Reading a minibinder's interface with exodeoxyribonuclease III

The target, exodeoxyribonuclease III from Archaeoglobi: MKVATFNVNSINSRLHIVIPWLKEKKPDFFCMQETKVEDRKFPAADFHRLGYHVLFRGRGGQSGVALASVREPVRFSFGLNGEDEDRLIFADFGHLKIINVYIPQGFRIDSEKYAYKLKWLENFYQWLKGLDLSEKILICGDMNVAPEPIDVHSPEKLKNHVCFHEDARRAYRKILDLGFVDLLRKMHPNERIYSFYDYRVKGAIEKGLGWRVDAILATKPLAEKCISCDVDIKPRLAEKPSDHLPIIAEFRDEISG

The starting binder, 63 residues long: MSDEVRRHKALEAENFLDWVEEEIKKLREFRRSGASEREYFRRLRQFIRDFRIYSRILSRLLR

The two are predicted to dock like this:
Amino acid sequence: MKVATFNVNSINSRLHIVIPWLKEKKPDFFCMQETKVEDRKFPAADFHRLGYHVLFRGRGGQSGVALASVREPVRFSFGLNGEDEDRLIFADFGHLKIINVYIPQGFRIDSEKYAYKLKWLENFYQWLKGLDLSEKILICGDMNVAPEPIDVHSPEKLKNHVCFHEDARRAYRKILDLGFVDLLRKMHPNERIYSFYDYRVKGAIEKGLGWRVDAILATKPLAEKCISCDVDIKPRLAEKPSDHLPIIAEFRDEISG
Amino acid sequence: MSDEVRRHKALEAENFLDWVEEEIKKLREFRRSGASEREYFRRLRQFIRDFRIYSRILSRLLR
């Protein structure tokens, strides 16, 4: 079984990257964030002709989430308690549940947007507590949190950034402490691996000036079956790329579809 | 059927109709552009394949 997550930074602007990548990697499940397209303009046909079912929710301009799958979900929902439908997909495939998430970025630590981010993280924590965490559950997405100093290029300089501030990291750690394993960090415990390079930072890739804010989180029954979890740099090097990299995880178990 | 599932089905149905209309329009424009019969039939066969796949997914969704 292959699962991938990618903040596409506009799906319509990234089809030239996403479609060839899906043909090559052939993930069974593909979580997308920042689709930046209203539902009527979501490119559903491009996914369907690759044999994917697709769930999507977006309002245009900002945010937006999508989940492509080789299996039809038995049930699904959007948003967190009926709010922020463009930030979360829950999908139940029977013996596997997938949560695709786009956590709020937060702007600045002294802003209402950061207070909103912290509240969103607490509400997400409370919502996750309502699930049976002995089951096979994935949380995939853009967490907008670099969990540890190894996950940012300059931890001392970045300690007041909304994606690395101690309050956001503490709120995120509460979620992990429910029993979710960060698969990229599990498979690479001591390596500096980044999922995001800011467009505005000159030479960010060459200088290693990145962040790890994207993740695939798994409950223990599923984490024990993880064979690999890696970032793919090639999409970031393409023409008109996203500022994020896709993450792909592989598991021993196959999902027939 | 939940309101989420009903809304998703309605949305997918509308997106399918829009896609078919736009693909037919593109094919007719390509034929009028002076394309060779061989290239036109290649694109038409590609549309027929894509339509078959999309229609199958949509038919299952709308059950």
């Amino acid at each position: 079984m292959k699962v991938a997550t990618f903040n596409v930074n506009s799906i319509n602007s990234r089809l030239h990257i996403v479609i060839p990548w899906l043909k090559e990697k052939k993930p069974d499940f593909f979580c997308m964030q920042e689709t930046k397209v209203e539902d009527r303009k979501f490119p559903a046909a491009d996914f369907h002709r690759l044999g994917y079912h697709v769930l999507f929710r977006g309002r245009g301009g900002q945010s937006g989430v999508a989940l492509a799958s080789v299996r039809e979900p038995v049930r699904f929902s959007f948003g967190l308690n009926g709010e922020d439908e463009d930030r979360l997909i829950f999908a139940d495939f029977g013996h596997l549940k997938i949560i695709n998430v786009y956590i709020p970025q937060g702007f600045r630590i002294d802003s209402e947007k950061y207070a909103y981010k912290l509240k969103w993280l607490e509400n997400f924590y409370q919502w996750l507590k309502g699930l049976d965490l002995s089951e096979k559950i994935l949380i995939c997405g853009d967490m907008n949190v670099a969990p540890e100093p190894i996950d940012v290029h300059s931890p001392e300089k970045l300690k007041n950034h909304v994606c690395f501030h101690e309050d956001a990291r503490r709120a995120y750690r509460k979620i992990l402490d429910l029993g979710f394993v960060d698969l990229l960090r599990k498979m690479h415990p001591n390596e500096r691996i980044y999922s995001f390079y800011d467009y505005r930072v000159k030479g960010a890739i060459e200088k290693g000036l990145g962040w790890r804010v994207d993740a695939i989180l798994a409950t223990k029954p599923l984490a024990e079956k993880c064979i690999s979890c890696d970032v793919d740099i090639k999409p970031r090097l393409a023409e008109k790329p996203s500022d994020h990299l896709p993450i792909i995880a592989e598991f021993r178990d196959e999902i027939s579809g | 059927m939940s309101d989420e599932v009903r809304r998703h089905k309605a949305l997918e149905a509308e997106n399918f109709l829009d896609w078919v209309e736009e693909e037919i329009k593109k094919l007719r424009e390509f034929r009028r552009s002076g394309a060779s019969e061989r290239e036109y039939f290649r694109r038409l066969r590609q549309f027929i394949r894509d339509f078959r796949i999309y229609s199958r997914i949509l038919s299952r969704l709308l059950r």

The target site includes a helical stretch (D39, R40, A45, H48, R49), strand residues (V54 to R57, F76 to F78), and loop residues such as E72 and E85. The binder meets it with two helices, the first contributing positions 4 to 19 and the second positions 50 to 57.

All structures here are computed, and every binding outcome is a prediction drawn from a modeled interface. Swaps are always in the binder, and each variant is built on and compared with the reference, the best design so far.

Is the E4Q, L61F variant predicted to strengthen or weaken binding?

Result: Predicted to strengthen it, so it becomes the reference. Binder E4 has a salt bridge to target R57 but sits near the like-charged E85. Neutral Q4 instead hydrogen-bonds to target E85 and the F78 backbone, and rests against S77 and F78. Binder L61 only grazes target E72, whereas F61 lies against target F76. Relieved repulsion and added aromatic contact could both contribute.

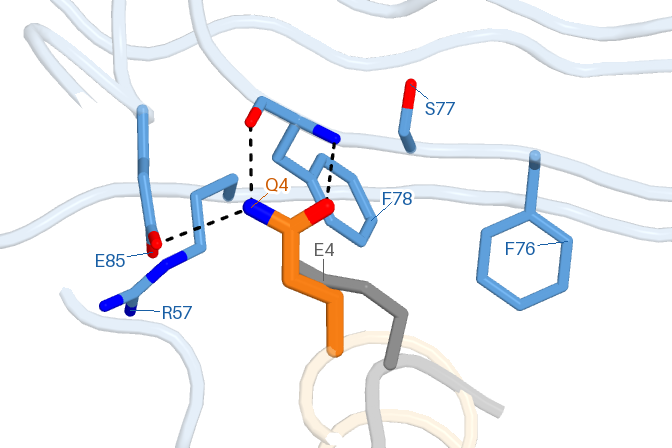
E4Q near target R57, F76, S77, F78 and E85, with the old side chain gray, the new one orange and target residues blue. Here and below, any dashes link polar atoms that lie close in one sampled model; only those that persist from model to model count as bonds in the text.

Is predicted binding lost with V5S and E14Q?

Result: Yes, it declines. Binder position 5 still touches target F76, and position 14 still touches target R40, so the contacts do not explain the drop. Serine may suit an aromatic neighbor less well than valine does.

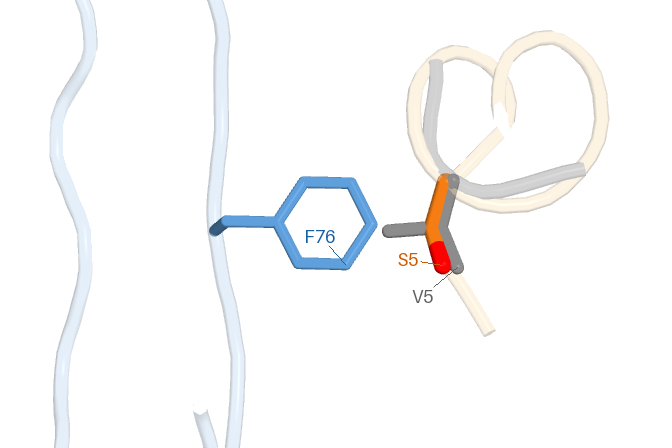
V5S beside target F76.

What are Q4R and E14A likely to do to binding?

Result: Likely diminish it. Binder R4 keeps contact with target S77 but loses glutamine's hydrogen bonds to F78 and E85, and binder H8 also loses target F78. Binder A14 still touches target R40. The visible losses cluster around position 4, though neither swap is tested alone.

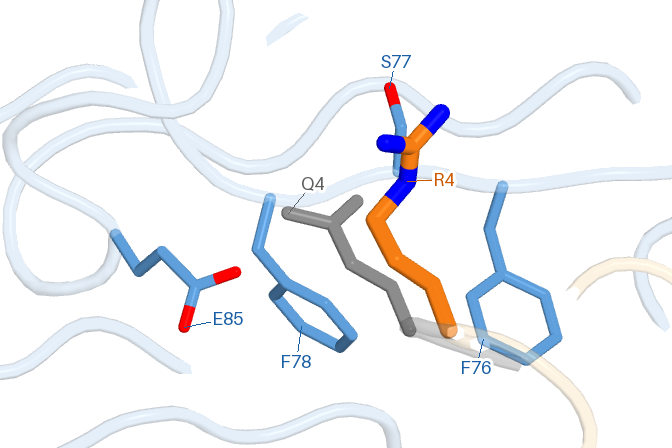
Q4R with target F76, S77, F78 and E85.

Is the E12L, N15D variant predicted to bind more or less strongly?

Result: Far less strongly, with no reliable placement on the target. In the reference, binder E12 hydrogen-bonds to target H48, and binder N15 to the backbone of target D39. Neither replacement side chain can donate a hydrogen bond, and leucine cannot accept one either, which may remove both anchors.

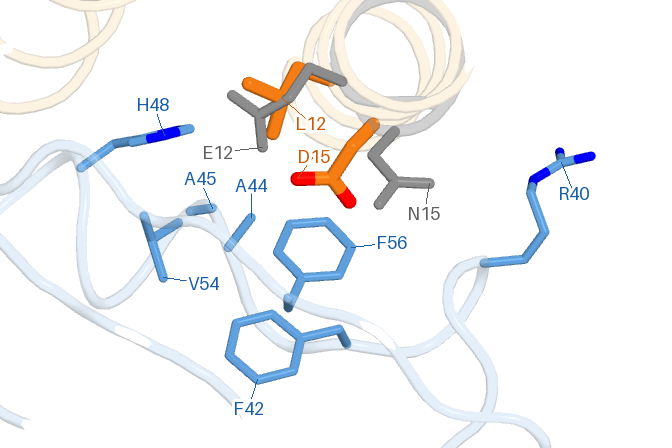
N15D and E12L among target R40, F42, H48, V54 and F56.

Does the model lose binding with E12R and I57T?

Result: Yes, predicted binding falls sharply, and no convincing complex forms. One swap reverses the charge beside target H48 and F56. The other puts a smaller, polar residue where isoleucine meets target H48, G51 and H53. Their effects cannot be separated here.

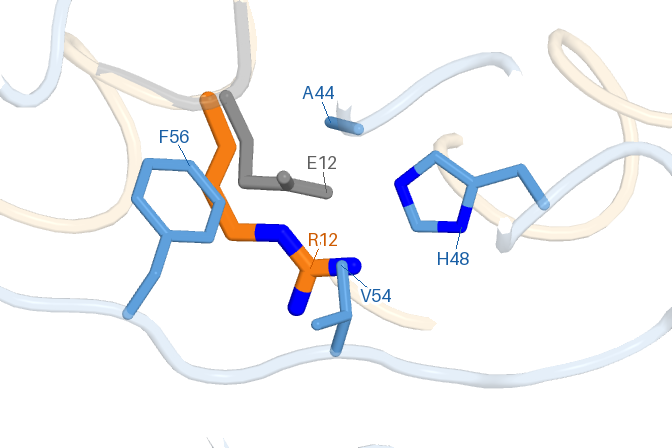
E12R overlaid on the reference pose, with target A44, H48, V54 and F56.

What are Y54F and R60Q likely to do to binding?

Result: Likely next to nothing, and the reference stays. Binder F54 keeps tyrosine's contacts with target A45 and H48 and adds R49, while position 60 still just brushes target E72. Elsewhere, binder N15 loses a hydrogen bond and binder I53 a contact. The hydroxyl of Y54 appears dispensable.

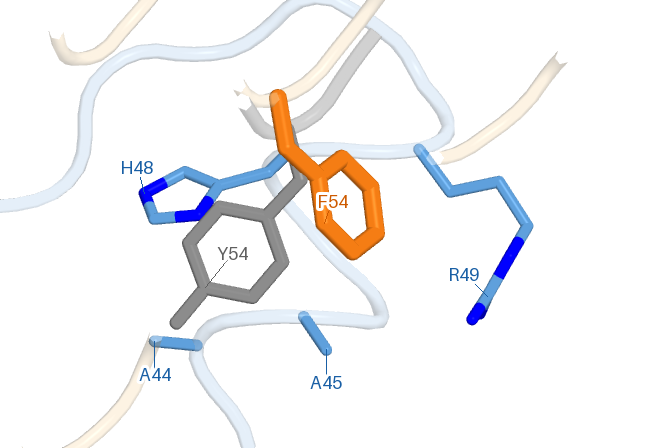
Y54F with target A44, A45, H48 and R49.

Are L11K, D50N, Y54Q and F61Y together predicted to strengthen or weaken binding?

Result: Predicted to weaken it greatly, leaving no dependable pose. Binder K11 would bring positive charge near target R40, N50 cannot keep the salt bridge to target R49, and Q54 has no ring to lay on target A45 and H48. Y61 adds a hydroxyl near target F76. Any of these could matter.

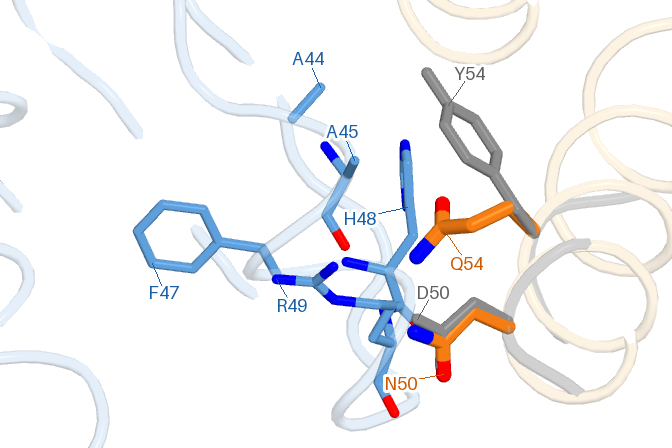
Y54Q and D50N overlaid on the reference pose, near target A45, H48 and R49.

Is predicted binding lost with H8F and R60E?

Result: No, it's gained, and this is the new reference. Binder F8 gives up histidine's hydrogen bond to the target V54 backbone but keeps its contacts with L55, F56, F76 and F78. A more hydrophobic ring plausibly suits that patch. The gain comes even though binder E60 sits near the like-charged target E72 and binder R7 loses its salt bridge to target E85.

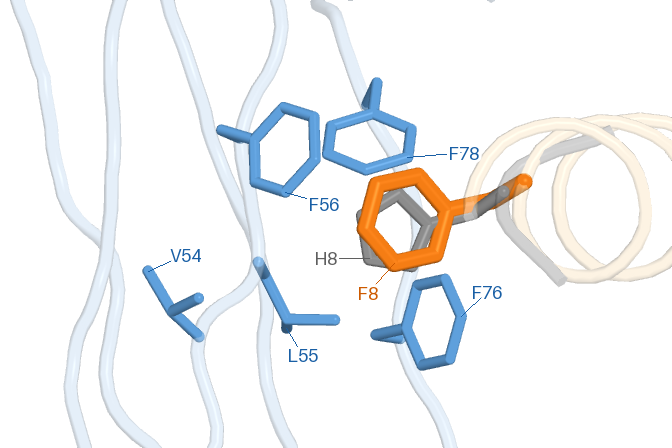
H8F among target V54, L55, F56, F76 and F78.

What are E14Y, N15Q, D18Q and Y54L likely to do to binding?

Result: Likely diminish it severely, and the binder sits differently. Binder Q15 leaves target D39 and R40 for H48, V54 and F56. Binder Q18 loses aspartate's salt bridge to target R40, and Y14 finds no lasting partner. Binder L54 keeps target A45 but not H48. Loosening the hold on R40 may let the helix shift.

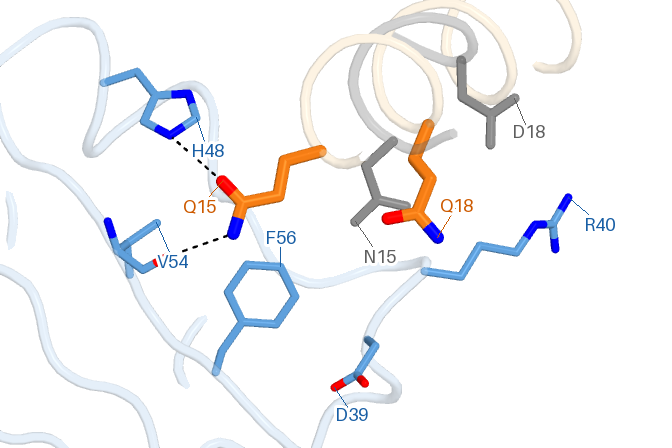
N15Q and D18Q with target D39, R40, H48, V54 and F56.

Is the F8Y, N15Q variant predicted to strengthen or weaken binding?

Result: Predicted to weaken it greatly, and the model cannot place it confidently. One swap adds a hydroxyl to the ring facing the target's hydrophobic patch, and the other lengthens the amide that bonds to target D39 and R40. With no trustworthy new contacts, the cause stays open.

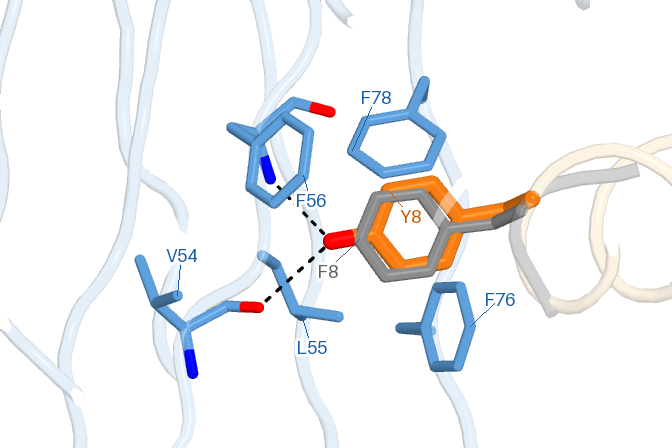
F8Y with target V54, L55, F56, F76 and F78.

Is predicted binding lost with D50K, I53V, Y54L and F61W?

Result: Yes, it drops steeply, again without a credible pose. Binder K50 would face target R49 with like charge in place of a salt bridge. V53 and L54 offer less surface to the target helix, and W61 needs more room beside target E72 and F76. No single swap can be blamed.

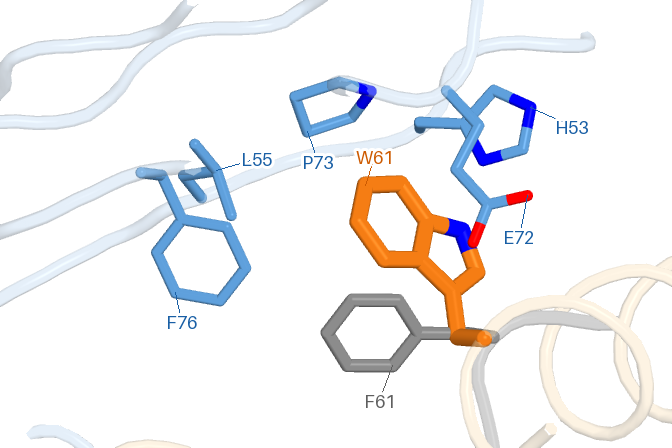
F61W overlaid on the reference pose, with target H53, L55, E72, P73 and F76.

What are Q4S, F8V, I57T and E60Y likely to do to binding?

Result: Likely diminish it greatly. Binder S4 loses target F78 and E85, while V8 leaves target L55, F76 and F78 and lies by D39, R40 and F56. Binder T57 gains a hydrogen bond to the target H48 backbone, and Y60 meets target H53 and E72. These additions apparently cannot offset a displaced first helix.

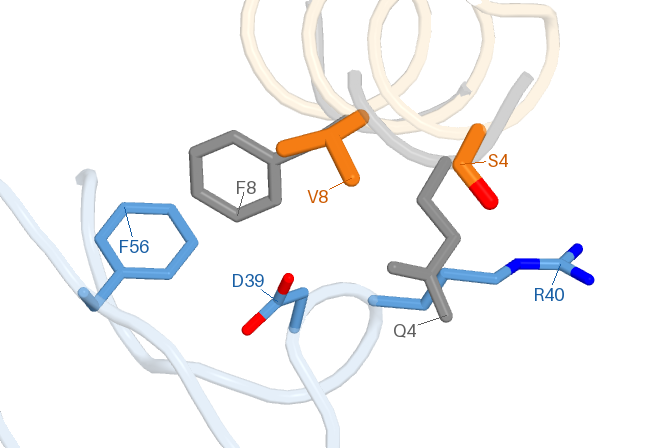
F8V and Q4S, with the reference laid onto the variant's pose, and target D39, R40 and F56.

Are F8Y, E12R, K25R and E60R together predicted to strengthen or weaken binding?

Result: Predicted to strengthen it, and all four carry forward. Binder Y8 loses target L55 but stays against F56, F76 and F78 and adds a hydrogen bond to the F56 backbone. Binder R12 still touches target F56 and now bonds to the V54 backbone. R60 removes the like-charge pairing with target E72, while position 25 remains without steady target contact. Binder E14 also gains a salt bridge to target R40. F8Y and E12R each appeared in a much poorer variant, so their value seems to depend on the swaps around them.

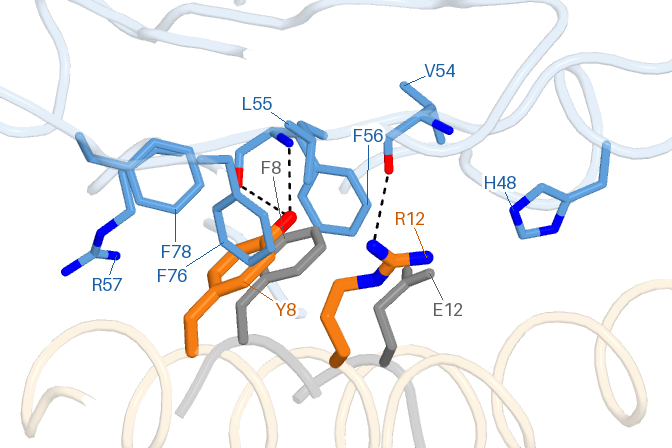
F8Y and E12R with target H48, V54, F56, F76 and F78.

Is predicted binding lost with R12I and N15Q?

Result: Yes, it declines. Binder I12 touches target F56, but its side chain cannot replace arginine's hydrogen bond to the V54 backbone. Binder Q15 keeps asparagine's bonds to the target D39 and F42 backbones and loses the one to R40. Either lost bond could contribute.

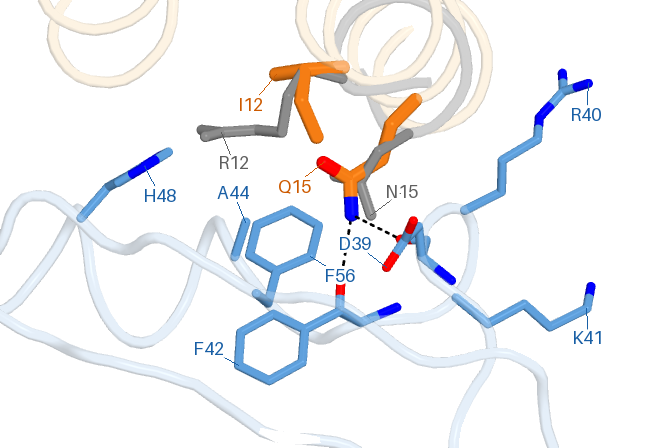
N15Q and R12I near target D39, R40, F42 and F56.

What are R12Q, D18E, I53E and F61H likely to do to binding?

Result: Likely diminish it sharply. Binder Q12 scarcely reaches target V54. Binder E18 pairs with target K41 instead of R40, and binder E14 loses R40 too. Binder H61 trades target F76 for a hydrogen bond to E72, while E53 still touches target H48. Losing several anchors at once probably outweighs the new polar contacts.

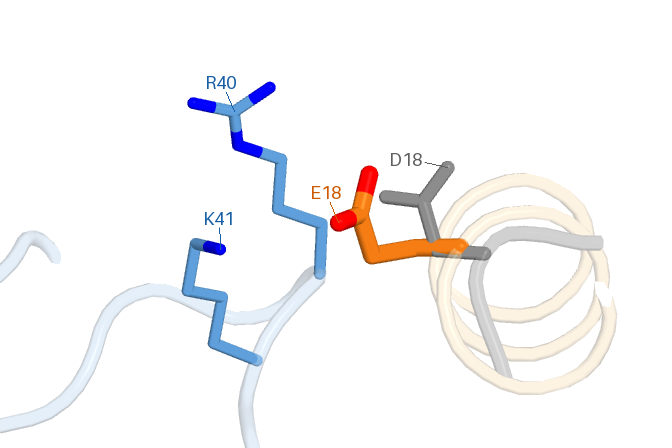
D18E with target R40 and K41.

Is the Q4E, N15Q variant predicted to strengthen or weaken binding?

Result: Neither; predicted binding stays about the same, and the reference is kept. Binder E4 loses its bonds to target F78 and E85 and brings back the like-charge pairing, while Q15 again keeps the target D39 and F42 backbone bonds. The contacts do not explain why the losses cost so little. N15Q seems tolerable here, which suggests that R12I drove the earlier decline.

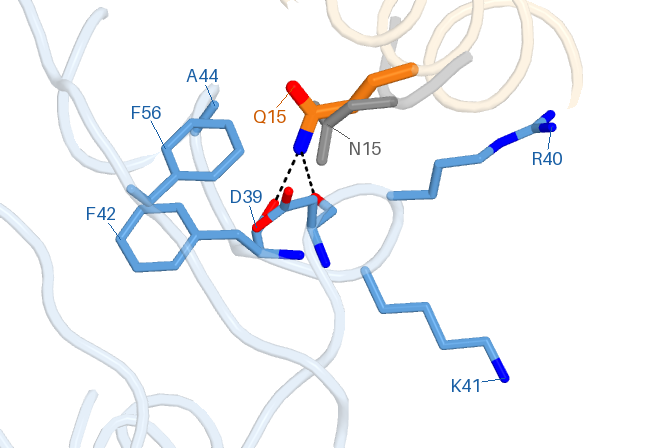
N15Q with target D39, R40, K41, F42, A44 and F56.

The best design overall: MSDQVRRYKALRAENFLDWVEEEIRKLREFRRSGASEREYFRRLRQFIRDFRIYSRILSRFLR

It differs from the start by E4Q, H8Y, E12R, K25R and L61F, with position 60 back at arginine. It is predicted to bind far better than the starting binder, with a confidently modeled interface.

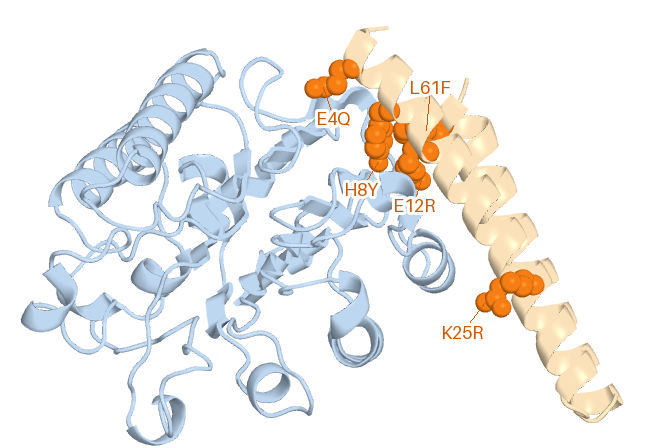
The final complex, with the target pale blue, the binder pale orange and side chains that differ from the start as orange spheres.

On the target's hydrophobic strands, the predictions favor an aromatic ring at binder position 8 against F56, F76 and F78, with V5 and F61 also covering F76. They favor arginine at 12, alongside Y8, to reach the strand backbone. Glutamine at 4 bridges target F78 and E85, although glutamate is tolerated in one pairing.

Along the target's helical stretch, the favored design uses an amide at binder position 15 for backbone hydrogen bonds, E14 and D18 for target R40, and D50 for target R49. Tyrosine or phenylalanine at 54, flanked by isoleucines at 53 and 57, covers target H48.

Since swaps always come in groups, the cautions are inferences. The predictions discourage shrinking the rings at binder positions 8, 54 and 61, putting small polar residues at 5 or 57, and giving up the acidic partners of target R40 and R49.